# Reading a nanobody interface on a lipocalin-like protein

A proline stands out on this target. It sits in an exposed loop, followed by a glycine and an aspartate: a small greasy surface with a negative charge beside it. Nearby, a strand edge offers its backbone for pairing. The target is a lipocalin-like domain-containing protein from Verrucomicrobiales, and the binder is a nanobody, a single antibody domain. All the structures and outcomes below are computed, not measured.

Target sequence: MKNSSLLSLVLSSMFLLSGTSSRAENLAEILESAGLGTLIGTWVDQDTNGQAISLTYTWRIKDRVLGLSIKAPGDDSEGLIAVDPESGEVMQVSADENGGVGMGQWTEENGVATLILKTVDSDKKEETVKVSHRIENDQLIVGLQNSTTGDAGAITLVRKAE

Starting nanobody: QVQLVETGGGLVQPGGSLRLSCAASGFTSRVLGTGWARQVPGKGLEWVSYIKVSGSTYYQDSVKGRFTISRDNAKSTVYLQMNSLKPEDTAVYYCATLFIDSEDGEIRYSWGQGTQVTVSS

Modelled complex:
Amino acid sequence: MKNSSLLSLVLSSMFLLSGTSSRAENLAEILESAGLGTLIGTWVDQDTNGQAISLTYTWRIKDRVLGLSIKAPGDDSEGLIAVDPESGEVMQVSADENGGVGMGQWTEENGVATLILKTVDSDKKEETVKVSHRIENDQLIVGLQNSTTGDAGAITLVRKAE
Amino acid sequence: QVQLVETGGGLVQPGGSLRLSCAASGFTSRVLGTGWARQVPGKGLEWVSYIKVSGSTYYQDSVKGRFTISRDNAKSTVYLQMNSLKPEDTAVYYCATLFIDSEDGEIRYSWGQGTQVTVSS
Repeated sequence: MKNSSLLSLVLSSMFLLSGTSSRAENLAEILESAGLGTLIGTWVDQDTNGQAISLTYTWRIKDRVLGLSIKAPGDDSEGLIAVDPESGEVMQVSADENGGVGMGQWTEENGVATLILKTVDSDKKEETVKVSHRIENDQLIVGLQNSTTGDAGAITLVRKAE
Repeated sequence: QVQLVETGGGLVQPGGSLRLSCAASGFTSRVLGTGWARQVPGKGLEWVSYIKVSGSTYYQDSVKGRFTISRDNAKSTVYLQMNSLKPEDTAVYYCATLFIDSEDGEIRYSWGQGTQVTVSS
């Protein structure tokens, strides 16, 4: 369907007639539903307490815009995560210190929050990466799968000690 | 079982040079990169330099222009050439390799036991 204005009109009409809940969740509610209600904060590799790898999730705008900061040697990056009001999808944009950029969306695969991220590096090489998040036993488990190369692995992070 | 062995540390005067070597063995896993971190007395562990499997390199600001990381794939060895050494470079230098462990798919660092570098007159 190429005409989003027509689709919006049809959906609005069905919405008013049914009276059922189709309200867009804010991002905080979506995180809670995905088992990521405690995601906010800094997650680090246990061996070096974050000198090797750290991920920091913070609200840039409370409950609506989530910031991601990644610290790793030669791979620092920043990301923003928000709900697309047109589609209702959780979208992410990212950029790294090497001039690479990524755009993608968060979805659910087998009950696990999964980012499908399309990246372009400074040499214009394009890749697609899946990044999964789950929190178990106060550990953040980040799955990585490069759909372009077939490489896959996971990182287990712990909450930064204060 | 992955093993990393550092060599090349020692005592050197300010302005001198040292070359550290990190020889890797026992890798049955996919290596993502190898680098050097240092433990400065009274401070925490900090990254010094890193070389990715792609060949891309990283240097912390305090060593740029003085240190050079390189890799010899035939010898499974990573080198850190340290020139124009200063007393503040005194530390234990650890080699570290990031890899995907083939037994469980976990991404881990493997660390060497470290080599002492002392820059002192």

Residues are numbered sequentially along each chain. The proline is Pro73, and in the starting model the binder's Trp47, Tyr50 and Tyr58 all rest on it. Binder Lys52 forms a salt bridge with target Asp75, and binder Arg30 forms one with target Asp151. In CDR3, Gly105 and Ile107 pair backbone to backbone with the target's Ala154, Glu106 hydrogen-bonds to Thr156, and Tyr109 lies against Ala52. This design is the first reference.

## Y58W and G105A

Tyr58, in CDR2, touches Pro73 and Gly74. Gly105, in CDR3, pairs with the Ala154 backbone. What happens when the first becomes tryptophan and the second alanine?

Prediction: the design comes out ahead, and both replacements are carried forward. Trp58 keeps its contact with Gly74 and gains a hydrogen bond to Glu97, while Ala105 keeps the backbone pairing. Tryptophan's larger ring, which can also hydrogen-bond, probably suits this loop, but the two effects are not separated here.

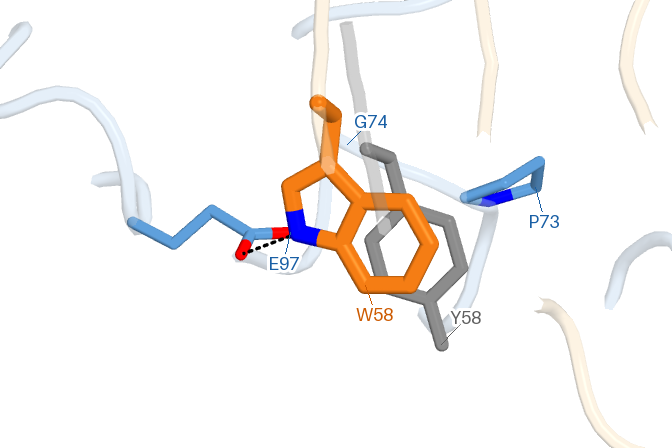
Close-up of Y58W, with the old side chain in gray, the new one in orange and target residues Pro73, Gly74 and Glu97 in blue. These views use one predicted model apiece and draw its polar contacts as dashes; some don't hold up in repeat predictions, and the text doesn't count them.

## G55Y and Y109F

Gly55, in CDR2, has no steady contact with the target. Tyr109, in CDR3, packs against Ala52 and Ile53. Does an added ring at 55 help, and does 109 need its hydroxyl?

Prediction: this design falls behind the reference, which stays as it was. Tyr55 finds no steady partner. Phe109 keeps Ala52, loses Ile53, and gains Thr48 and a hydrogen bond from its own backbone to Asp47. The new contacts do not explain the loss, and the pair leaves the blame undivided.

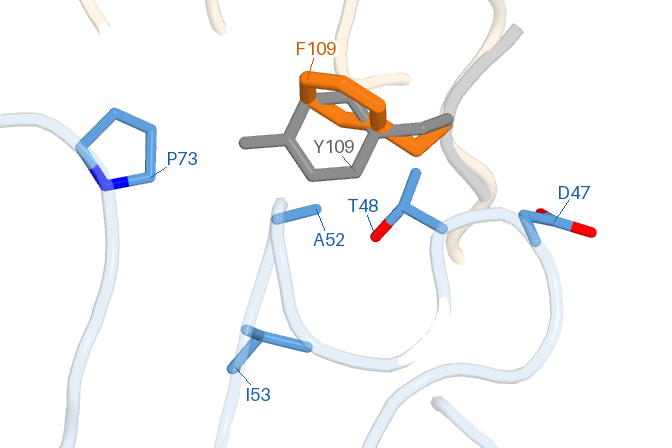
Close-up of Y109F, with target residues Asp47, Thr48, Ala52, Ile53 and Pro73.

## K52Y

Lys52, in CDR2, forms a salt bridge with Asp75. Can an uncharged aromatic side chain do its job?

Prediction: the replacement is about neutral, and the reference keeps its lysine. Tyr52 gives up the salt bridge, but its side chain hydrogen-bonds to the backbone of Pro73. One polar contact may roughly compensate for the other.

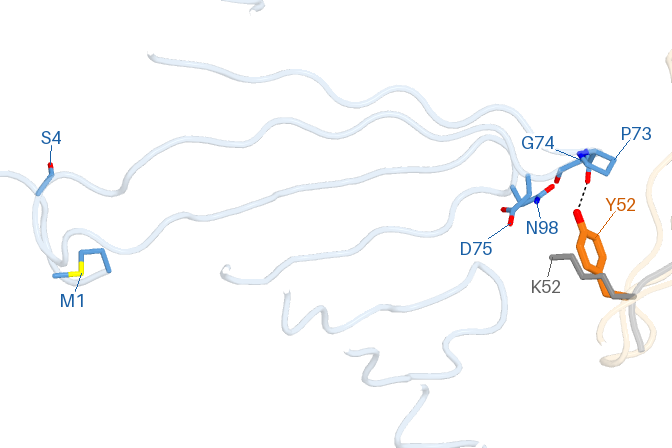
Close-up of K52Y, with nearby target residues including Pro73, Gly74, Asp75 and Asn98.

## L32I and Y50F

Leu32, in CDR1, makes no steady contact. Tyr50, in CDR2, rests on Pro73. How much do a reshaped aliphatic side chain and a missing hydroxyl matter?

Prediction: the modelled interaction gets weaker, so neither replacement is kept. The model gives no reliable placement for this design, so its new contacts cannot be read. Phenylalanine could still offer Pro73 a ring, which makes loss of the tyrosine's polar group one possible reason, but L32I may share the blame.

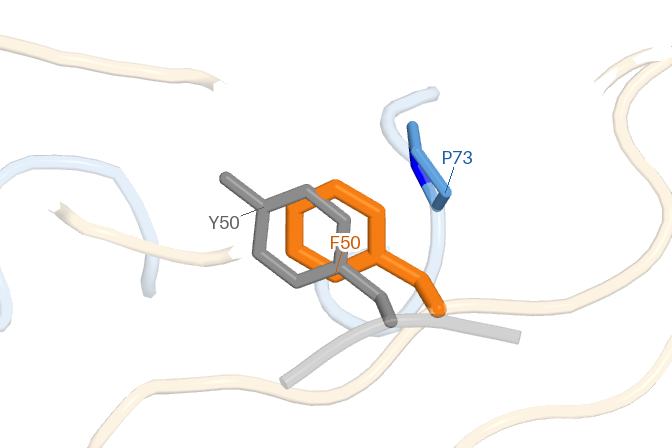
Close-up of Y50F, with target residue Pro73.

## L32I and K52R

Here L32I returns, now beside a swap of one positive side chain for another at 52. Is positive charge enough to hold Asp75?

Prediction: strongly deleterious, and the reference is unchanged. Again the binder's position cannot be trusted, so the fate of the salt bridge is unknown. Arginine is bulkier than lysine and may fit less well, though the result belongs to the pair.

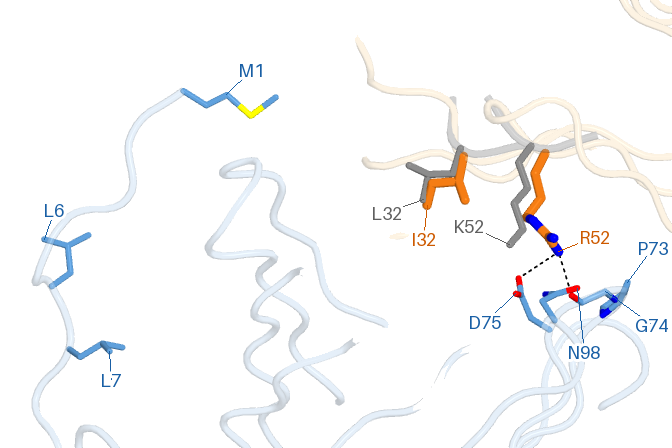
Close-up of K52R and L32I, with nearby target residues including Leu6, Pro73, Gly74 and Asp75.

## A105P

Ala105 pairs through its backbone with Ala154 on the target strand. What if that residue becomes proline?

Prediction: predicted affinity drops by a large margin, and alanine stays. The modelled binding arrangement is no longer dependable. Proline's rigid ring and lack of a backbone N–H probably make it a poor fit for strand-like pairing.

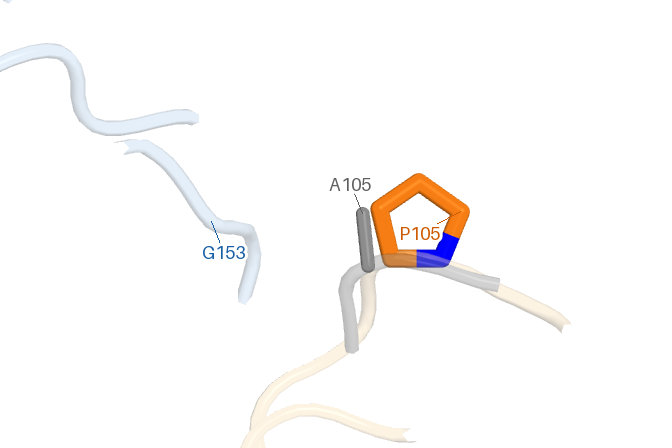
Close-up of A105P, with target residue Gly153.

## R30K and L32F

Arg30, in CDR1, packs on Asp151 and forms a salt bridge with it. Leu32, in the same loop, still lacks a steady partner. Can a slimmer positive side chain and a greasy ring improve matters?

Prediction: beneficial, and both replacements join the reference. Lys30 preserves the packing and the salt bridge, and Phe32 now packs on target Leu6. That new greasy contact may help, but the gain cannot be assigned to either replacement alone.

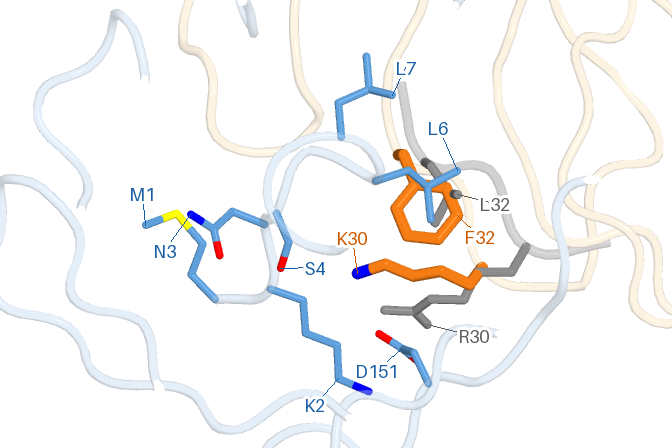
Close-up of R30K and L32F, with nearby target residues including Leu6 and Asp151.

## E106Q

Glu106, in CDR3, packs on Ile155 and hydrogen-bonds to Thr156, including its backbone. Does this spot need the negative charge?

Prediction: the design moves ahead, and Gln106 is carried forward. Both hydrogen bonds remain, while the packing shifts from Ile155 to Ala154. Elsewhere, Tyr109 regains its contact with Ile53. A neutral amide apparently serves the polar role without the cost of burying a charge.

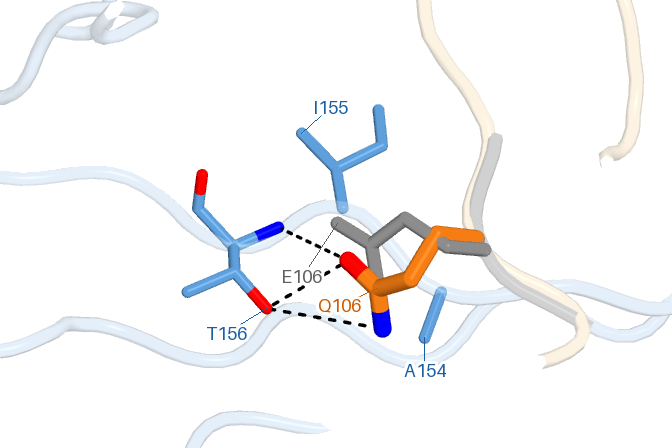
Close-up of E106Q, with target residues Ala154, Ile155 and Thr156.

## Y109F

This time the tyrosine-to-phenylalanine change at 109 stands alone. With the ring kept, is the hydroxyl dispensable?

Prediction: the single replacement is deleterious, so Tyr109 stays. Phe109 holds Ala52 but loses Ile53. Tyr50 also leaves Pro73, and Gln106 loses its hydrogen bond to the Thr156 backbone, while Trp111 gains one to Asp47. The hydroxyl seems to matter, although no direct hydrogen bond from it appears in the model.

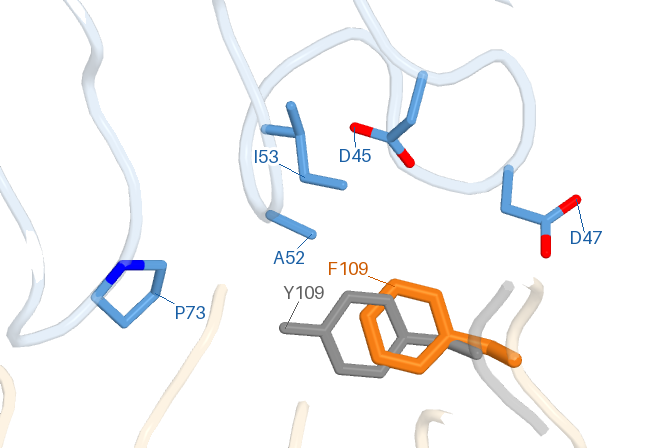
Close-up of Y109F, with target residues Asp45, Asp47, Ala52, Ile53 and Pro73.

## V53D and A105G

Val53, in CDR2, has no steady target contact. Ala105 pairs with Ala154. What follows from adding a charge at 53 and removing the methyl group at 105?

Prediction: the design ranks behind, and the reference holds. Asp53 touches nothing steadily, and Gly105 keeps the backbone pairing, but Tyr109 loses Ile53. Glycine's extra flexibility may loosen the loop, though V53D could also contribute.

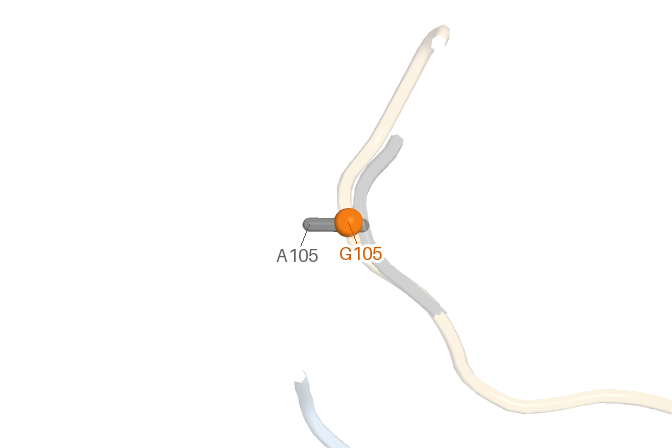
Close-up of A105G, with no target residue close enough to be drawn.

## T57K and Y109F

Thr57, in CDR2, makes no steady contact. Could a lysine there offset phenylalanine at 109?

Prediction: the modelled interaction is weaker than the reference's, and neither replacement is kept. Lys57 finds no steady partner. Phe109 again loses Ile53 and Tyr50 again leaves Pro73, despite new contacts from Trp47 to Gln51 and Trp111 to Asp47. Since Y109F alone is also unfavorable, it is a likely contributor, and T57K offers no evident rescue.

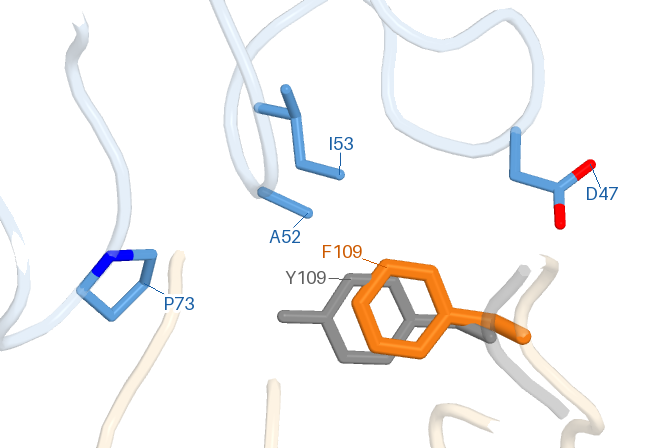
Close-up of Y109F, with target residues Asp47, Ala52, Ile53 and Pro73.

## A105G

Now the methyl group at 105 is removed with nothing else altered. Does it matter if the backbone pairing survives?

Prediction: predicted affinity decreases, and alanine remains. The pairing with Ala154 is still present, so the listed contacts do not explain the loss. Glycine's greater flexibility is a reasonable inference.

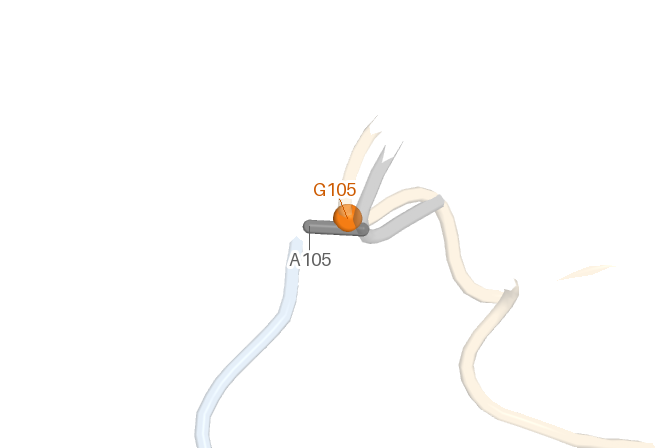
Close-up of A105G, with no target residue close enough to be drawn.

## E103Y and A105G

Glu103, in CDR3, has no steady contact with the target. Can a tyrosine there make up for glycine at 105?

Prediction: this design also comes out behind, leaving the reference intact. Tyr103 gains no steady contact, and Tyr109 loses Ile53 although the pairing at 105 persists. The glycine is unfavorable by itself, so it probably contributes; the separate effect of E103Y is unknown.

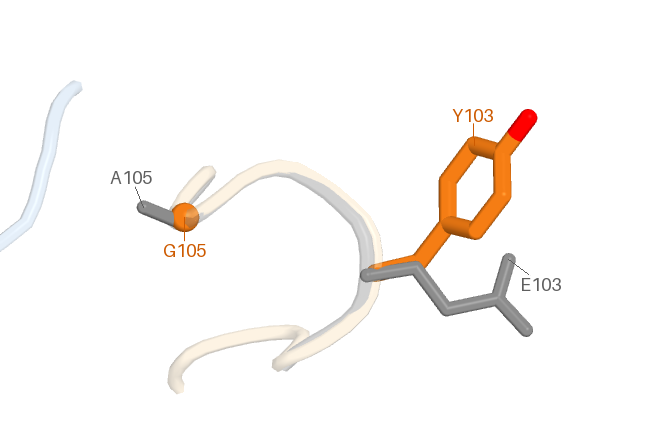
Close-up of A105G and E103Y, with no target residue close enough to be drawn.

## I100V and Y109P

Ile100, in CDR3, only grazes Ala152. Tyr109 packs on Ala52 and Ile53. What if the first is trimmed and the second loses its ring?

Prediction: heavily deleterious, and both original residues stay. No trustworthy interface emerges from the model. Proline cannot supply tyrosine's aromatic surface or hydroxyl, a likely problem, but I100V is not tested separately.

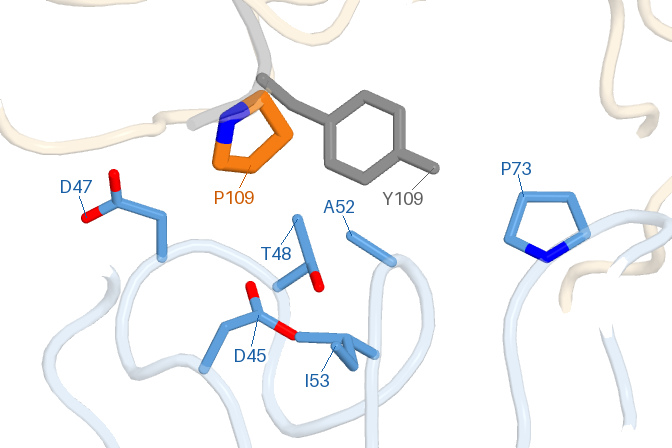
Close-up of Y109P, with nearby target residues including Asp47, Thr48, Ala52 and Ile53.

## K30R and I107T

Lys30 holds Asp151. Ile107, in CDR3, packs on Leu144, Gly153, Ala154 and Ile155 while pairing with the Ala154 backbone. Can arginine return at 30 while a smaller, more polar residue takes over at 107?

Prediction: the design falls far behind, and the reference does not change. The computed pose is too uncertain to compare contacts. Threonine offers less greasy surface to this patch, which may be the main trouble, but the two replacements are not separated.

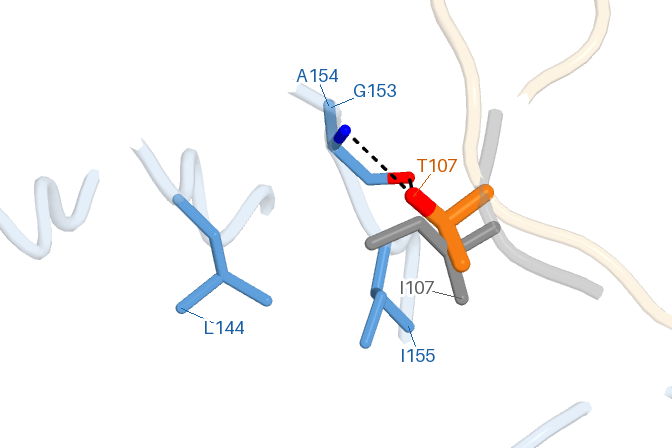
Close-up of I107T, with target residues Leu144, Gly153, Ala154 and Ile155.

## V53D and I100L

Asp53 is tried again, now with leucine at 100 in place of isoleucine. Does this pairing change the balance?

Prediction: the modelled interaction gets stronger, and both replacements are carried forward. Leu100 lightly touches Gly153 as well as Ala152, while Ile107 gives up its packing on Ala154. Asp53 still has no steady contact. Leucine's different shape may suit the strand better, but the contacts give only a partial explanation and no way to divide the credit.

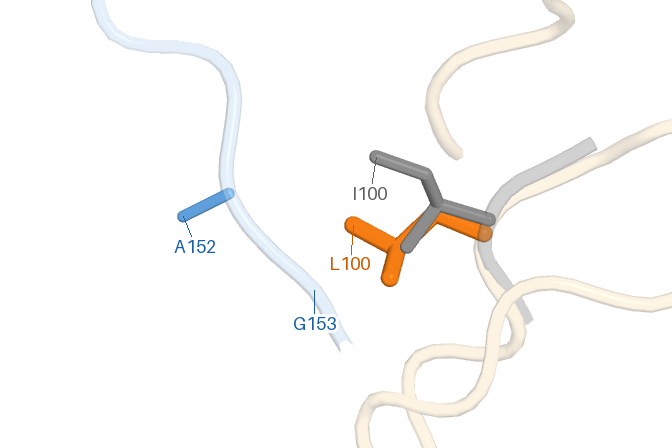
Close-up of I100L, with target residues Ala152 and Gly153.

## The final design

This last reference is the best design overall, and it is predicted to be far better than the start. It carries R30K, L32F, V53D, Y58W, I100L, G105A and E106Q.

Final nanobody: QVQLVETGGGLVQPGGSLRLSCAASGFTSKVFGTGWARQVPGKGLEWVSYIKDSGSTWYQDSVKGRFTISRDNAKSTVYLQMNSLKPEDTAVYYCATLFLDSEDAQIRYSWGQGTQVTVSS

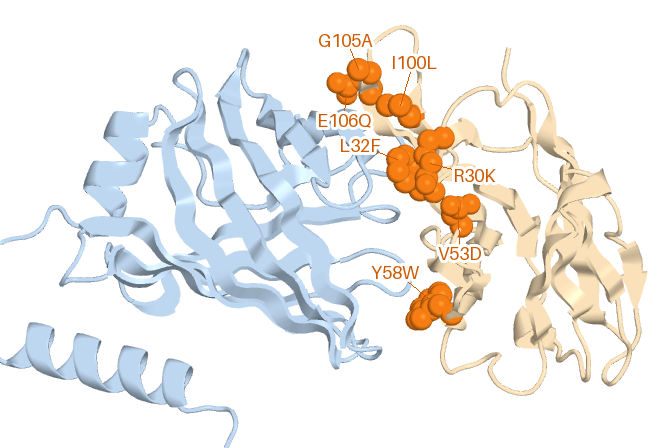
The whole final complex, with the target in pale blue, the binder in pale orange and the side chains that differ from the start as orange spheres.

## What this target wants from a binder

Around Pro73 and Gly74, the predictions favor aromatic side chains: Trp47, Tyr50 and Trp58. The case for tryptophan at 58 comes from a paired change, as does the case against phenylalanine at 50.

Near the acids, positive side chains fit. Lys30 reaches Asp151, as arginine did at the start. Lys52 reaches Asp75, but tyrosine ranks about equally there, so that salt bridge is not essential. Arginine at 52 is best avoided, with the caution that it was tried only beside L32I.

Along the target strand, the backbone pairing with Ala154 calls for alanine at 105: glycine is worse alone, and proline much worse. Glutamine at 106 is favored over glutamate, keeping the hydrogen bonds to Thr156 without the charge. A greasy isoleucine at 107 looks sensible, though threonine was tested only in a pair.

Tyr109 should keep both its ring and its hydroxyl, since phenylalanine alone is unfavorable. Phe32, Asp53 and Leu100 belong to favorable combinations, but their individual value remains open. Whether any of these designs binds in reality is unknown.